Client: The target is the probable nicotinate-nucleotide adenylyltransferase from Borreliaceae.

Target sequence: MRIAILGGTYNPVHIGHIFLAKEIEYLLNIDRVIFIPTCNPAHKLIDENVSVSNRIDMLKLALENEDKMFIDDCDIINGGITYTVDTISCVKKKYKNDKLFLIIGDDLFQNFDSWKDPQSIVSSVELVVAHRIYKERLKSSFKHIYIDNKIIPISSSEIRNRIVNGLPVSYLLPFGVLKYIKDNNLYVKKVNV

Starting minibinder sequence: HFDEIEKNYLTSDVEYTEGFIFVAMLRQIKKFYKKNKEEGGDENIDAFVYFMFNYHTKGLSKETKKKALYILENSTDEEKLEKLEEIAGL

In silico complex, binder last:
Amino acid sequence: MRIAILGGTYNPVHIGHIFLAKEIEYLLNIDRVIFIPTCNPAHKLIDENVSVSNRIDMLKLALENEDKMFIDDCDIINGGITYTVDTISCVKKKYKNDKLFLIIGDDLFQNFDSWKDPQSIVSSVELVVAHRIYKERLKSSFKHIYIDNKIIPISSSEIRNRIVNGLPVSYLLPFGVLKYIKDNNLYVKKVNV
Amino acid sequence: HFDEIEKNYLTSDVEYTEGFIFVAMLRQIKKFYKKNKEEGGDENIDAFVYFMFNYHTKGLSKETKKKALYILENSTDEEKLEKLEEIAGL
């Protein structure tokens, strides 16, 4: 099988993630897209209000009707600080005879040389760069390919900011995700009581 | 499944008919086109807008979807917003 690995915080998952996964599926003739939520989100603007379990639950809702999209817990199982090279090692154990494609945005690719063991990563999987912020292709000495996806200006950071400020987000979120956010009181400022 | 879609759009006292859900969907798509243009997104985002439309309109009639798809496929970006508003009755 041809398997795409799509890591991220998914805090929350949004329509842009699902669209990118469908574009990857089409452009690379992918049989399965595997979403791997990270254990340690980079942002602390809304501290401890959103758990790993919350992000997984929102992903499950987002992927409920997607027959080629799956969630993988390799990053979460490792706990603590997780490096992509270790996540790939975990995924390769599950998919020993499959061709693996690691999908990263060009925002991440620009600093790929600073990752843990970047040569080991490109030796283990096909590194695929998606356009996220640059229309032009970045240059790198590491083996990679680009896909010709469209840049869509949707980010979890902007969505979180809109929710905190009571601004409209429903059209940016997968089905059921906004209701989940409201039901679990996610992405609200902590009030000193 | 349709109950979940309806819950996501329960934000007012307005009666939720198929027509209202369709208008709400097209208004969300219009907002996204405007936002994308203002934020310097790609000039041609039709594939994403087509995806958004299909994702949010699963419960609408084939005739209504067909008309909106024709507008998406056969209009300029400025015309798309105006023609989608016409389908929505705006």

Consultant: All structures and binding effects here are computational predictions, with no experimental measurements behind them.

Client: Binder D42 sits in a loop, with no reliable contacts because the starting design has no settled position on the target. Does D42N improve binding?

Consultant: No, it makes predicted binding worse. The variant loses a negative charge and still cannot be placed reliably, so contacts offer no explanation. The starting design remains the parent sequence, the best so far and the basis for each new variant.

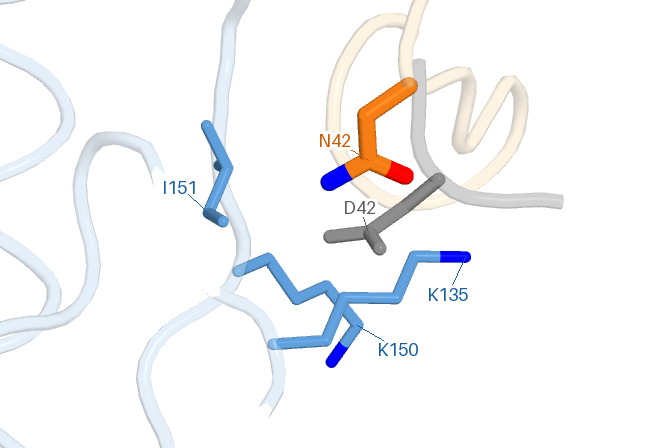
D42N is shown with target K135, K150 and I151, with the old side chain in gray, the new one in orange and target residues in blue. Only one of the repeated predictions is pictured each time, with dashes for its possible hydrogen bonds; the discussion ignores those that don't recur across predictions.

Client: Suppose G40D/F48L/Y55H/H56K were introduced, changing a loop glycine and three ring-bearing residues of binder helix 3, all without known partners. What would happen to binding?

Consultant: It would probably weaken. The docking stays uncertain, and no single mutation can be blamed. The parent sequence stands.

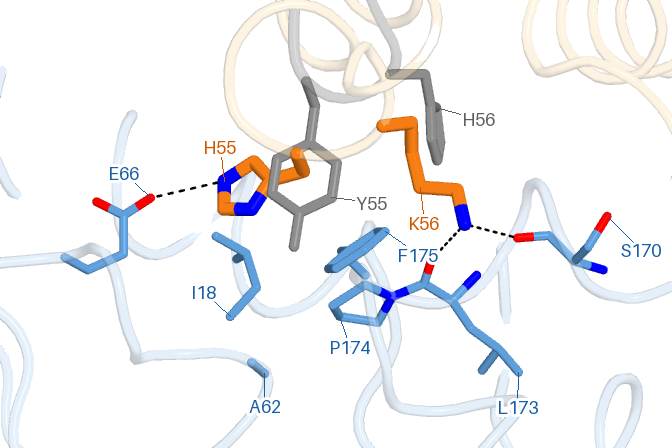
Y55H and H56K are shown with target residues including I18, S170, P174 and F175.

Client: Back at the binder's loop aspartate, can you tell me whether D42S improves or worsens binding?

Consultant: It is predicted to worsen it, so D42 stays. Both replacements remove the charge, which might matter, but there is no dependable complex to support that inference.

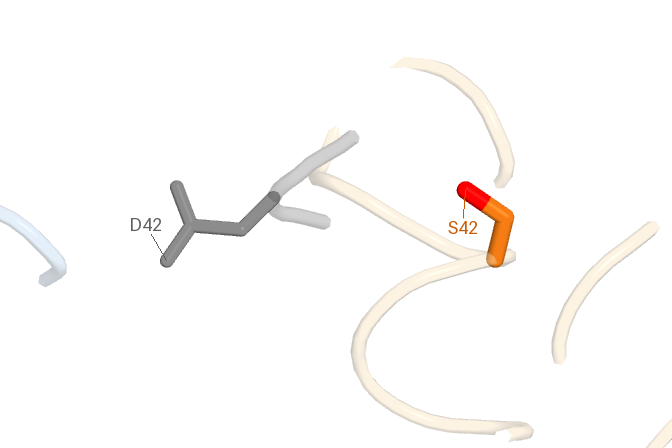
D42S is shown with the old binder laid onto the new pose and no target residue close enough to draw.

Client: K7D/N8D/E39N/A47I alters binder helices 1, 2 and 3, again at positions without established contacts. Is it expected to increase affinity?

Consultant: No; a decrease is expected, and the variant is dropped. Helix 1 becomes more acidic and helix 3 more hydrophobic, but no clear binding mode emerges to explain the result.

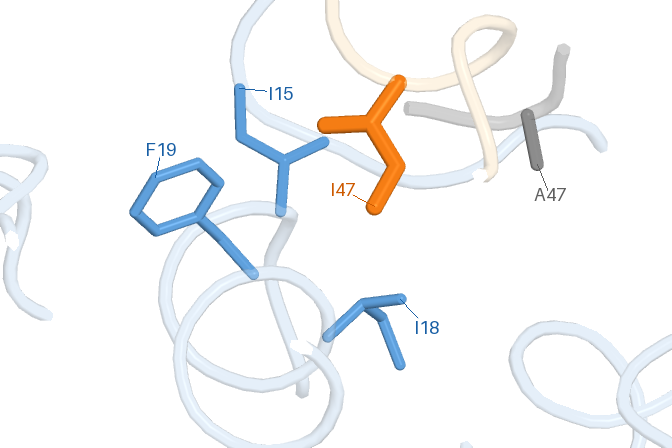
A47I is shown with target I15, I18 and F19, with the old binder laid onto the new pose.

Client: H1M replaces the binder's first residue, which has no assignable partner either. My statement is that it would impair recognition of the target. True?

Consultant: Not true; predicted recognition improves greatly, and this becomes the parent sequence. The binder now takes a defined position. M1 itself makes no lasting contact with the target, so the contacts do not explain the gain.

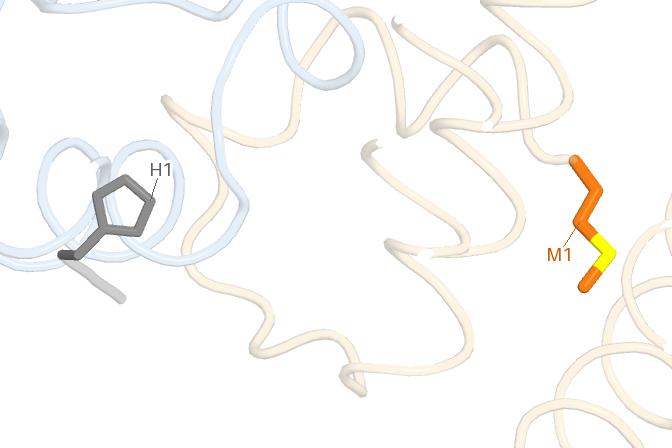
H1M is shown with the old binder laid onto the new pose and no target residue within drawing range.

Client: In binder helix 1, E6 grazes target P168, and L10 rests against I163, L178, I181 and K182. In helix 3, F48 covers target I15, G16, F19, I152 and I154, while Y55 meets I15 and P174. Indicate whether E6D/L10I/F48L/Y55H raises, lowers or preserves binding.

Consultant: It lowers predicted binding sharply and is discarded. The binder loses its defined placement. Shrinking two aromatics and reshaping a leucine plausibly loosens the hydrophobic packing, though their effects cannot be separated.

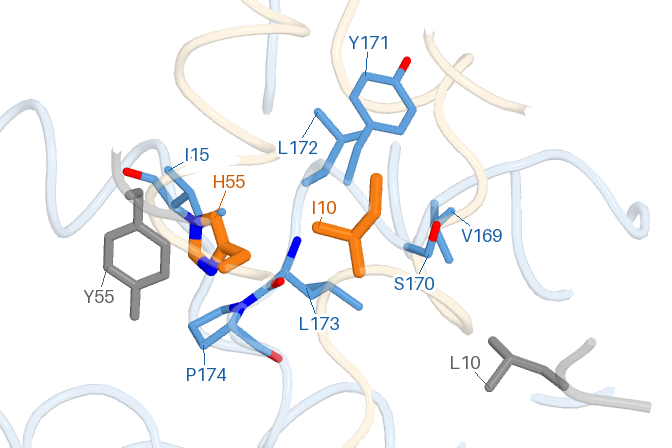
L10I and Y55H are shown on the earlier design's pose, with target residues including I15, V169 and P174.

Client: Binder M25, in helix 2, lies against target S170, Y171 and F175. Does M25Y improve binding?

Consultant: No, it makes modelled binding much worse, so methionine stays. Tyrosine keeps those partners and reaches target L178, but binder E18 loses its packing against target F175. A rigid ring may fit this spot less well than a flexible chain, despite touching more.

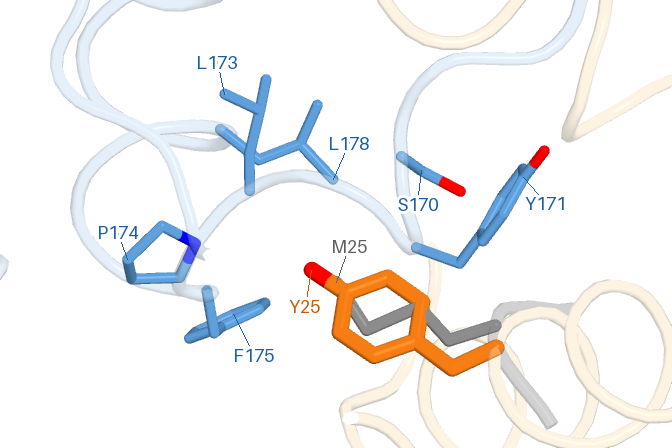
M25Y is shown with target residues including S170, Y171, F175 and L178.

Client: Suppose E6Y were introduced into binder helix 1, where the glutamate only brushes target P168. What would happen?

Consultant: Binding would probably weaken a great deal, so the parent sequence is unchanged. Tyrosine leans on target S170 and hydrogen-bonds to the Y171 backbone, but binder T11 loses its packing against target V188. Accommodating the ring may shift helix 1.

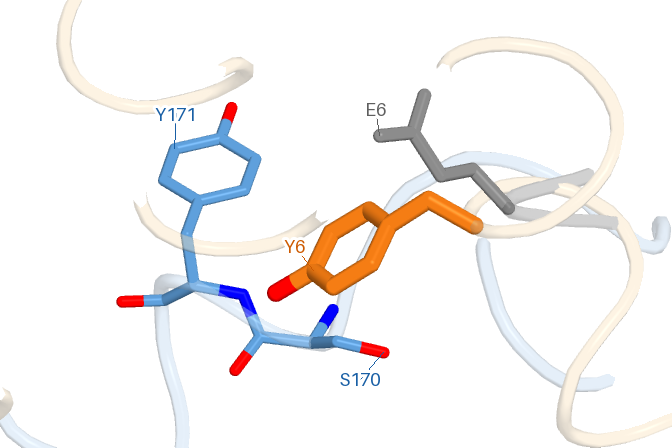
E6Y is shown with target S170 and Y171.

Client: Binder F32 in helix 2 contacts target Y171, while I45 and A47 in helix 3 contact target P153 and K150, respectively. Can you tell me whether F32V/I45Y/A47W improves or worsens binding?

Consultant: It worsens it in the predictions and is not kept. Each position retains its partner, so the contacts say little about why. The larger rings find nothing additional to hold.

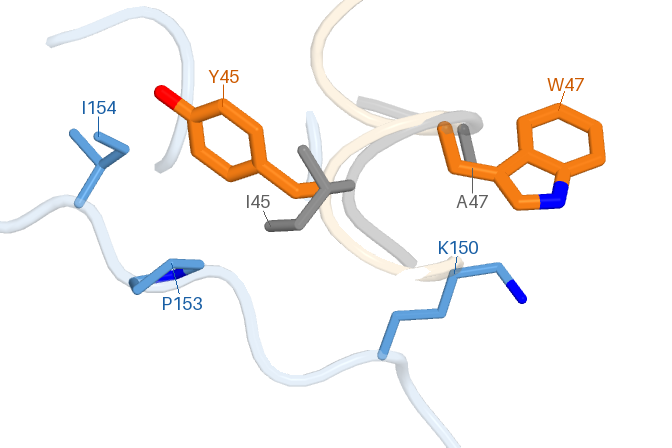
A47W and I45Y are shown with target K150, P153 and I154.

Client: In binder helix 1, E6 skims target P168, and K7 skims G166 and L167. M52 in helix 3 rests on target Y171. Is E6D/K7R/M52L expected to increase affinity?

Consultant: Yes, an increase is expected, and all three enter the parent sequence. Binder D6 and R7 touch the target only lightly, but L52 spans target I15, Y171 and L172, and binder F48 also gains L172. Branched leucine may fill this hydrophobic patch better, although no variant tests it alone.

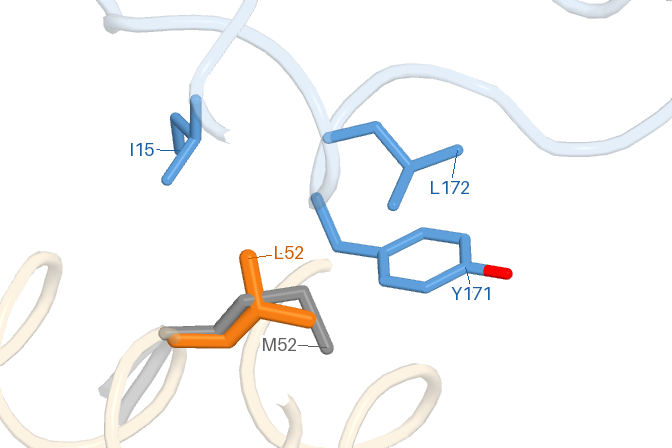
M52L is shown with target I15, Y171 and L172.

Client: D13N/K67E/I71L/K80Y changes a binder loop and helices 4 and 5, at positions with no persistent target contact. Is it true that this would impair recognition?

Consultant: Not true; recognition is predicted to improve, and all four are carried forward. Binder N13 just reaches target K182, while the other three still lack a steady partner. Binder D6 now packs against target P168 and V169 and hydrogen-bonds to the V169 backbone, though binder L10 and T11 lose packing against I181 and V188, respectively. Helix 1 may settle more favorably, but which mutation causes that is unclear.

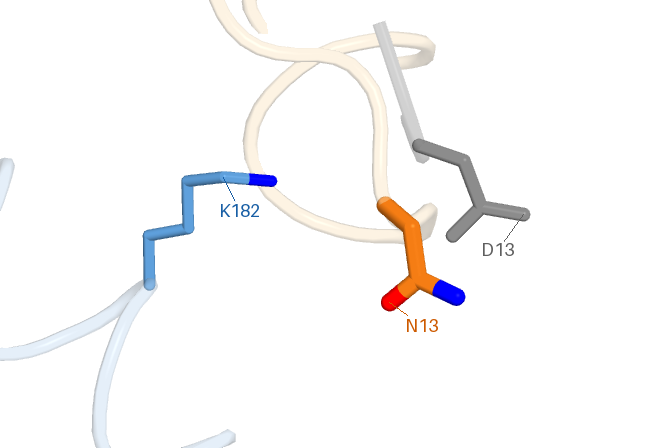
D13N is shown with target K182.

Client: Binder L10 contacts target I163, L178 and K182. That lysine also has a backbone hydrogen bond with binder S12 and a glancing contact with N13. Binder F51, in helix 3, covers target I15, I18, F19 and K22. Indicate whether L10M/S12W/N13Y/F51R raises, lowers or preserves binding.

Consultant: It lowers computed binding severely and is dropped. No reliable docking remains. Charged arginine probably suits the largely hydrophobic patch poorly, especially beside target K22, and the bulky loop residues may add crowding.

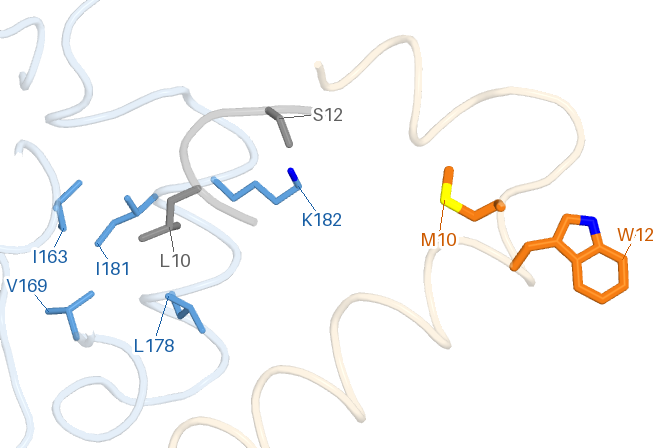
S12W and L10M are shown on the earlier design's pose, with target residues including I163, L178 and K182.

Client: Binder T11 grazes target V188, and binder A47 meets K150. Binder F48 nestles among target I15, G16, F19, I152, I154 and L172. Does T11I/A47I/F48L improve binding?

Consultant: No, predicted binding is much worse, and the parent sequence holds. Binder I11 brushes target I163 and G166, and I47 adds target F19. L48 touches only target I152, P153 and I154, and binder D6 lets go of V169. Leucine seems too small to bridge the site as phenylalanine does, though the other mutations may contribute.

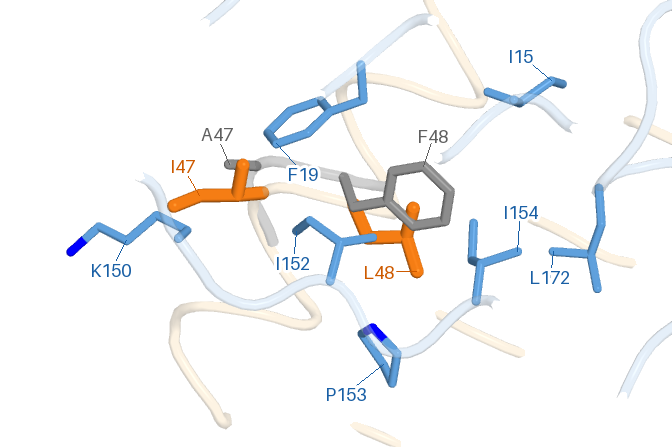
F48L and A47I are shown with target residues including F19, K150, I152 and I154.

Client: Suppose F51A alone were introduced, removing the binder ring that lies on target I15, I18, F19 and K22. What would happen?

Consultant: Binding would likely weaken greatly, so F51 stays. Alanine keeps only target F19, and binder D6 loses contacts with V169 and S170. Gains elsewhere, including a salt bridge from binder E43 to target K150, do not compensate. This suggests that the ring's broad hydrophobic coverage matters.

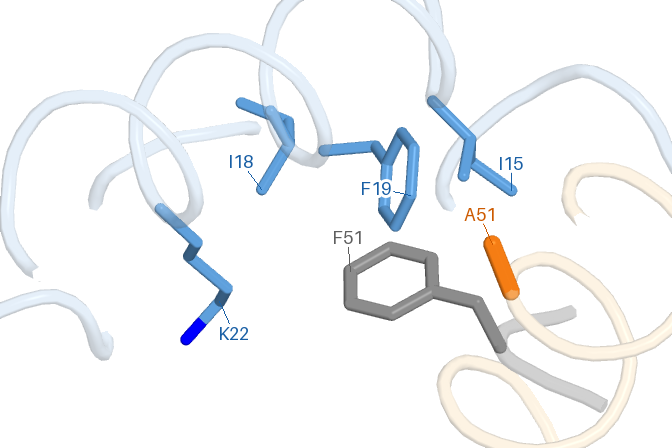
F51A is shown with target I15, I18, F19 and K22.

Client: In binder helix 2, M25 contacts target S170, Y171 and F175, and I29 contacts Y171. H56, in helix 3, packs against target I15 and Y171 and hydrogen-bonds to the latter's backbone. Can you tell me whether M25L/I29L/H56Q improves or worsens binding?

Consultant: It is predicted to worsen it greatly and is set aside. Binder L25 loses target F175, while L29 and Q56 have no stable contacts. These modest-looking swaps probably combine to loosen the cluster around target Y171.

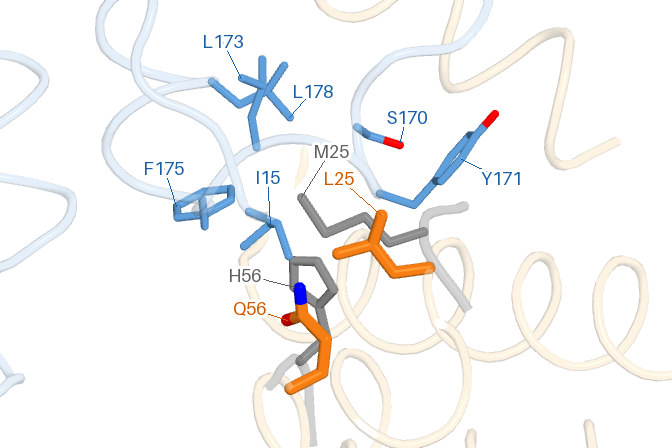
M25L and H56Q are shown with target residues including I15, S170, Y171 and F175.

Client: Binder I29 sits against target Y171, I45 against target P153, and F48 in the site running from target I15 to L172. Is I29L/I45L/F48Y expected to increase affinity?

Consultant: No; a decrease is expected, leaving the parent sequence in place. Binder L29 hardly reaches Y171, while L45 keeps P153. Y48 hydrogen-bonds to the target G16 backbone but loses I15 and L172, and binder D6 loses its hydrogen bonds to the target backbone. Satisfying the hydroxyl may pull the ring away from its hydrophobic partners, though that effect is not isolated.

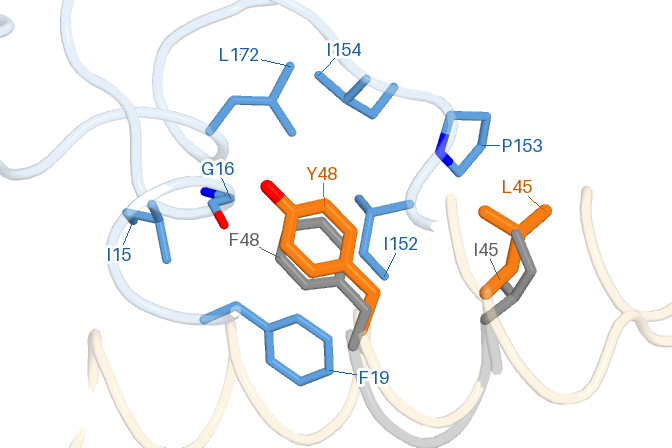
F48Y and I45L are shown with target residues including I15, G16, P153 and L172.

Client: M25A/F48L/H56Y changes that same binder phenylalanine and two residues that hold target Y171. My statement is that it would impair recognition. True?

Consultant: True, modelled recognition is badly impaired, and the variant is not kept. Binder A25 retains only target Y171, and L48 only I152 and I154. Y56 bonds to the backbone of target S170 and L173 but gives up histidine's contacts. Lost packing probably outweighs new salt bridges from binder E15 and E43 to target K179 and K150.

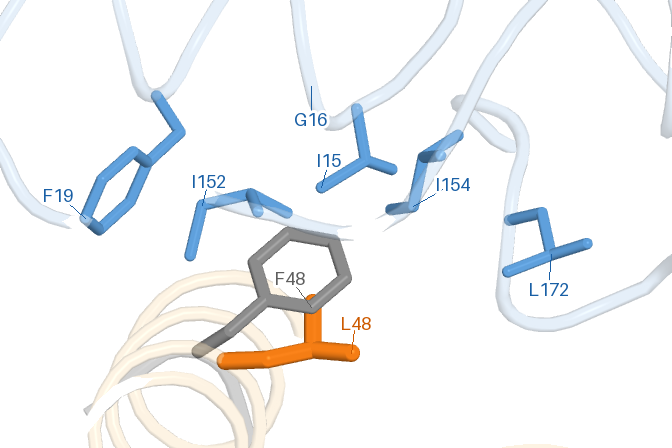
F48L is shown with target I15, G16, F19, I152, I154 and L172.

Client: Which design is best overall?

Consultant: The one carrying H1M/E6D/K7R/D13N/M52L/K67E/I71L/K80Y. It has a confidently modelled interface and is predicted to bind far better than the start.

Final sequence: MFDEIDRNYLTSNVEYTEGFIFVAMLRQIKKFYKKNKEEGGDENIDAFVYFLFNYHTKGLSKETKKEALYLLENSTDEEYLEKLEEIAGL

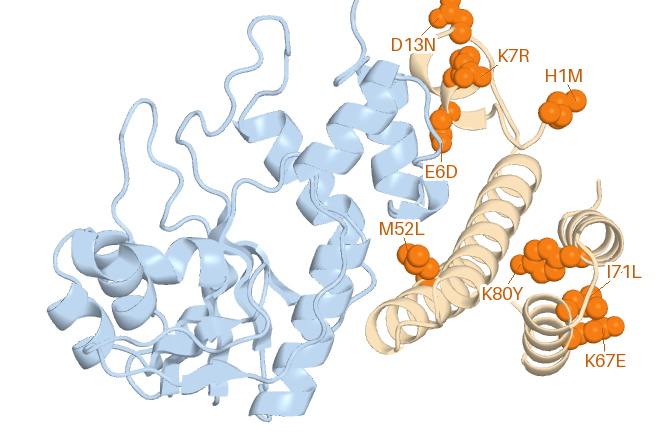
The final complex is shown with the target in pale blue, the binder in pale orange and side chains that differ from the start as orange spheres.

Client: What does this target want from a binder?

Consultant: The predictions favor closely fitted hydrophobic side chains on binder helix 3. Phenylalanines at 48 and 51 cover the patch around target I15 and F19, leucine at 52 links I15 to Y171 and L172, and tyrosine at 55 meets I15, I18 and P174. Around target Y171, they favor the binder's flexible M25, branched I29 and hydrogen-bonding H56. Of these positions, only 25 and 51 are tested singly.

On binder helix 1, the favored design has a short aspartate at 6 bonding to the backbone of target V169 and S170, with Y9 and L10 packed against target L178 and K182. It also keeps M1, for reasons the contacts do not reveal.

The predictions argue against tyrosine at binder positions 6 or 25, against shrinking the phenylalanines or making them polar, and against trading central packing for an extra hydrogen bond or a peripheral salt bridge.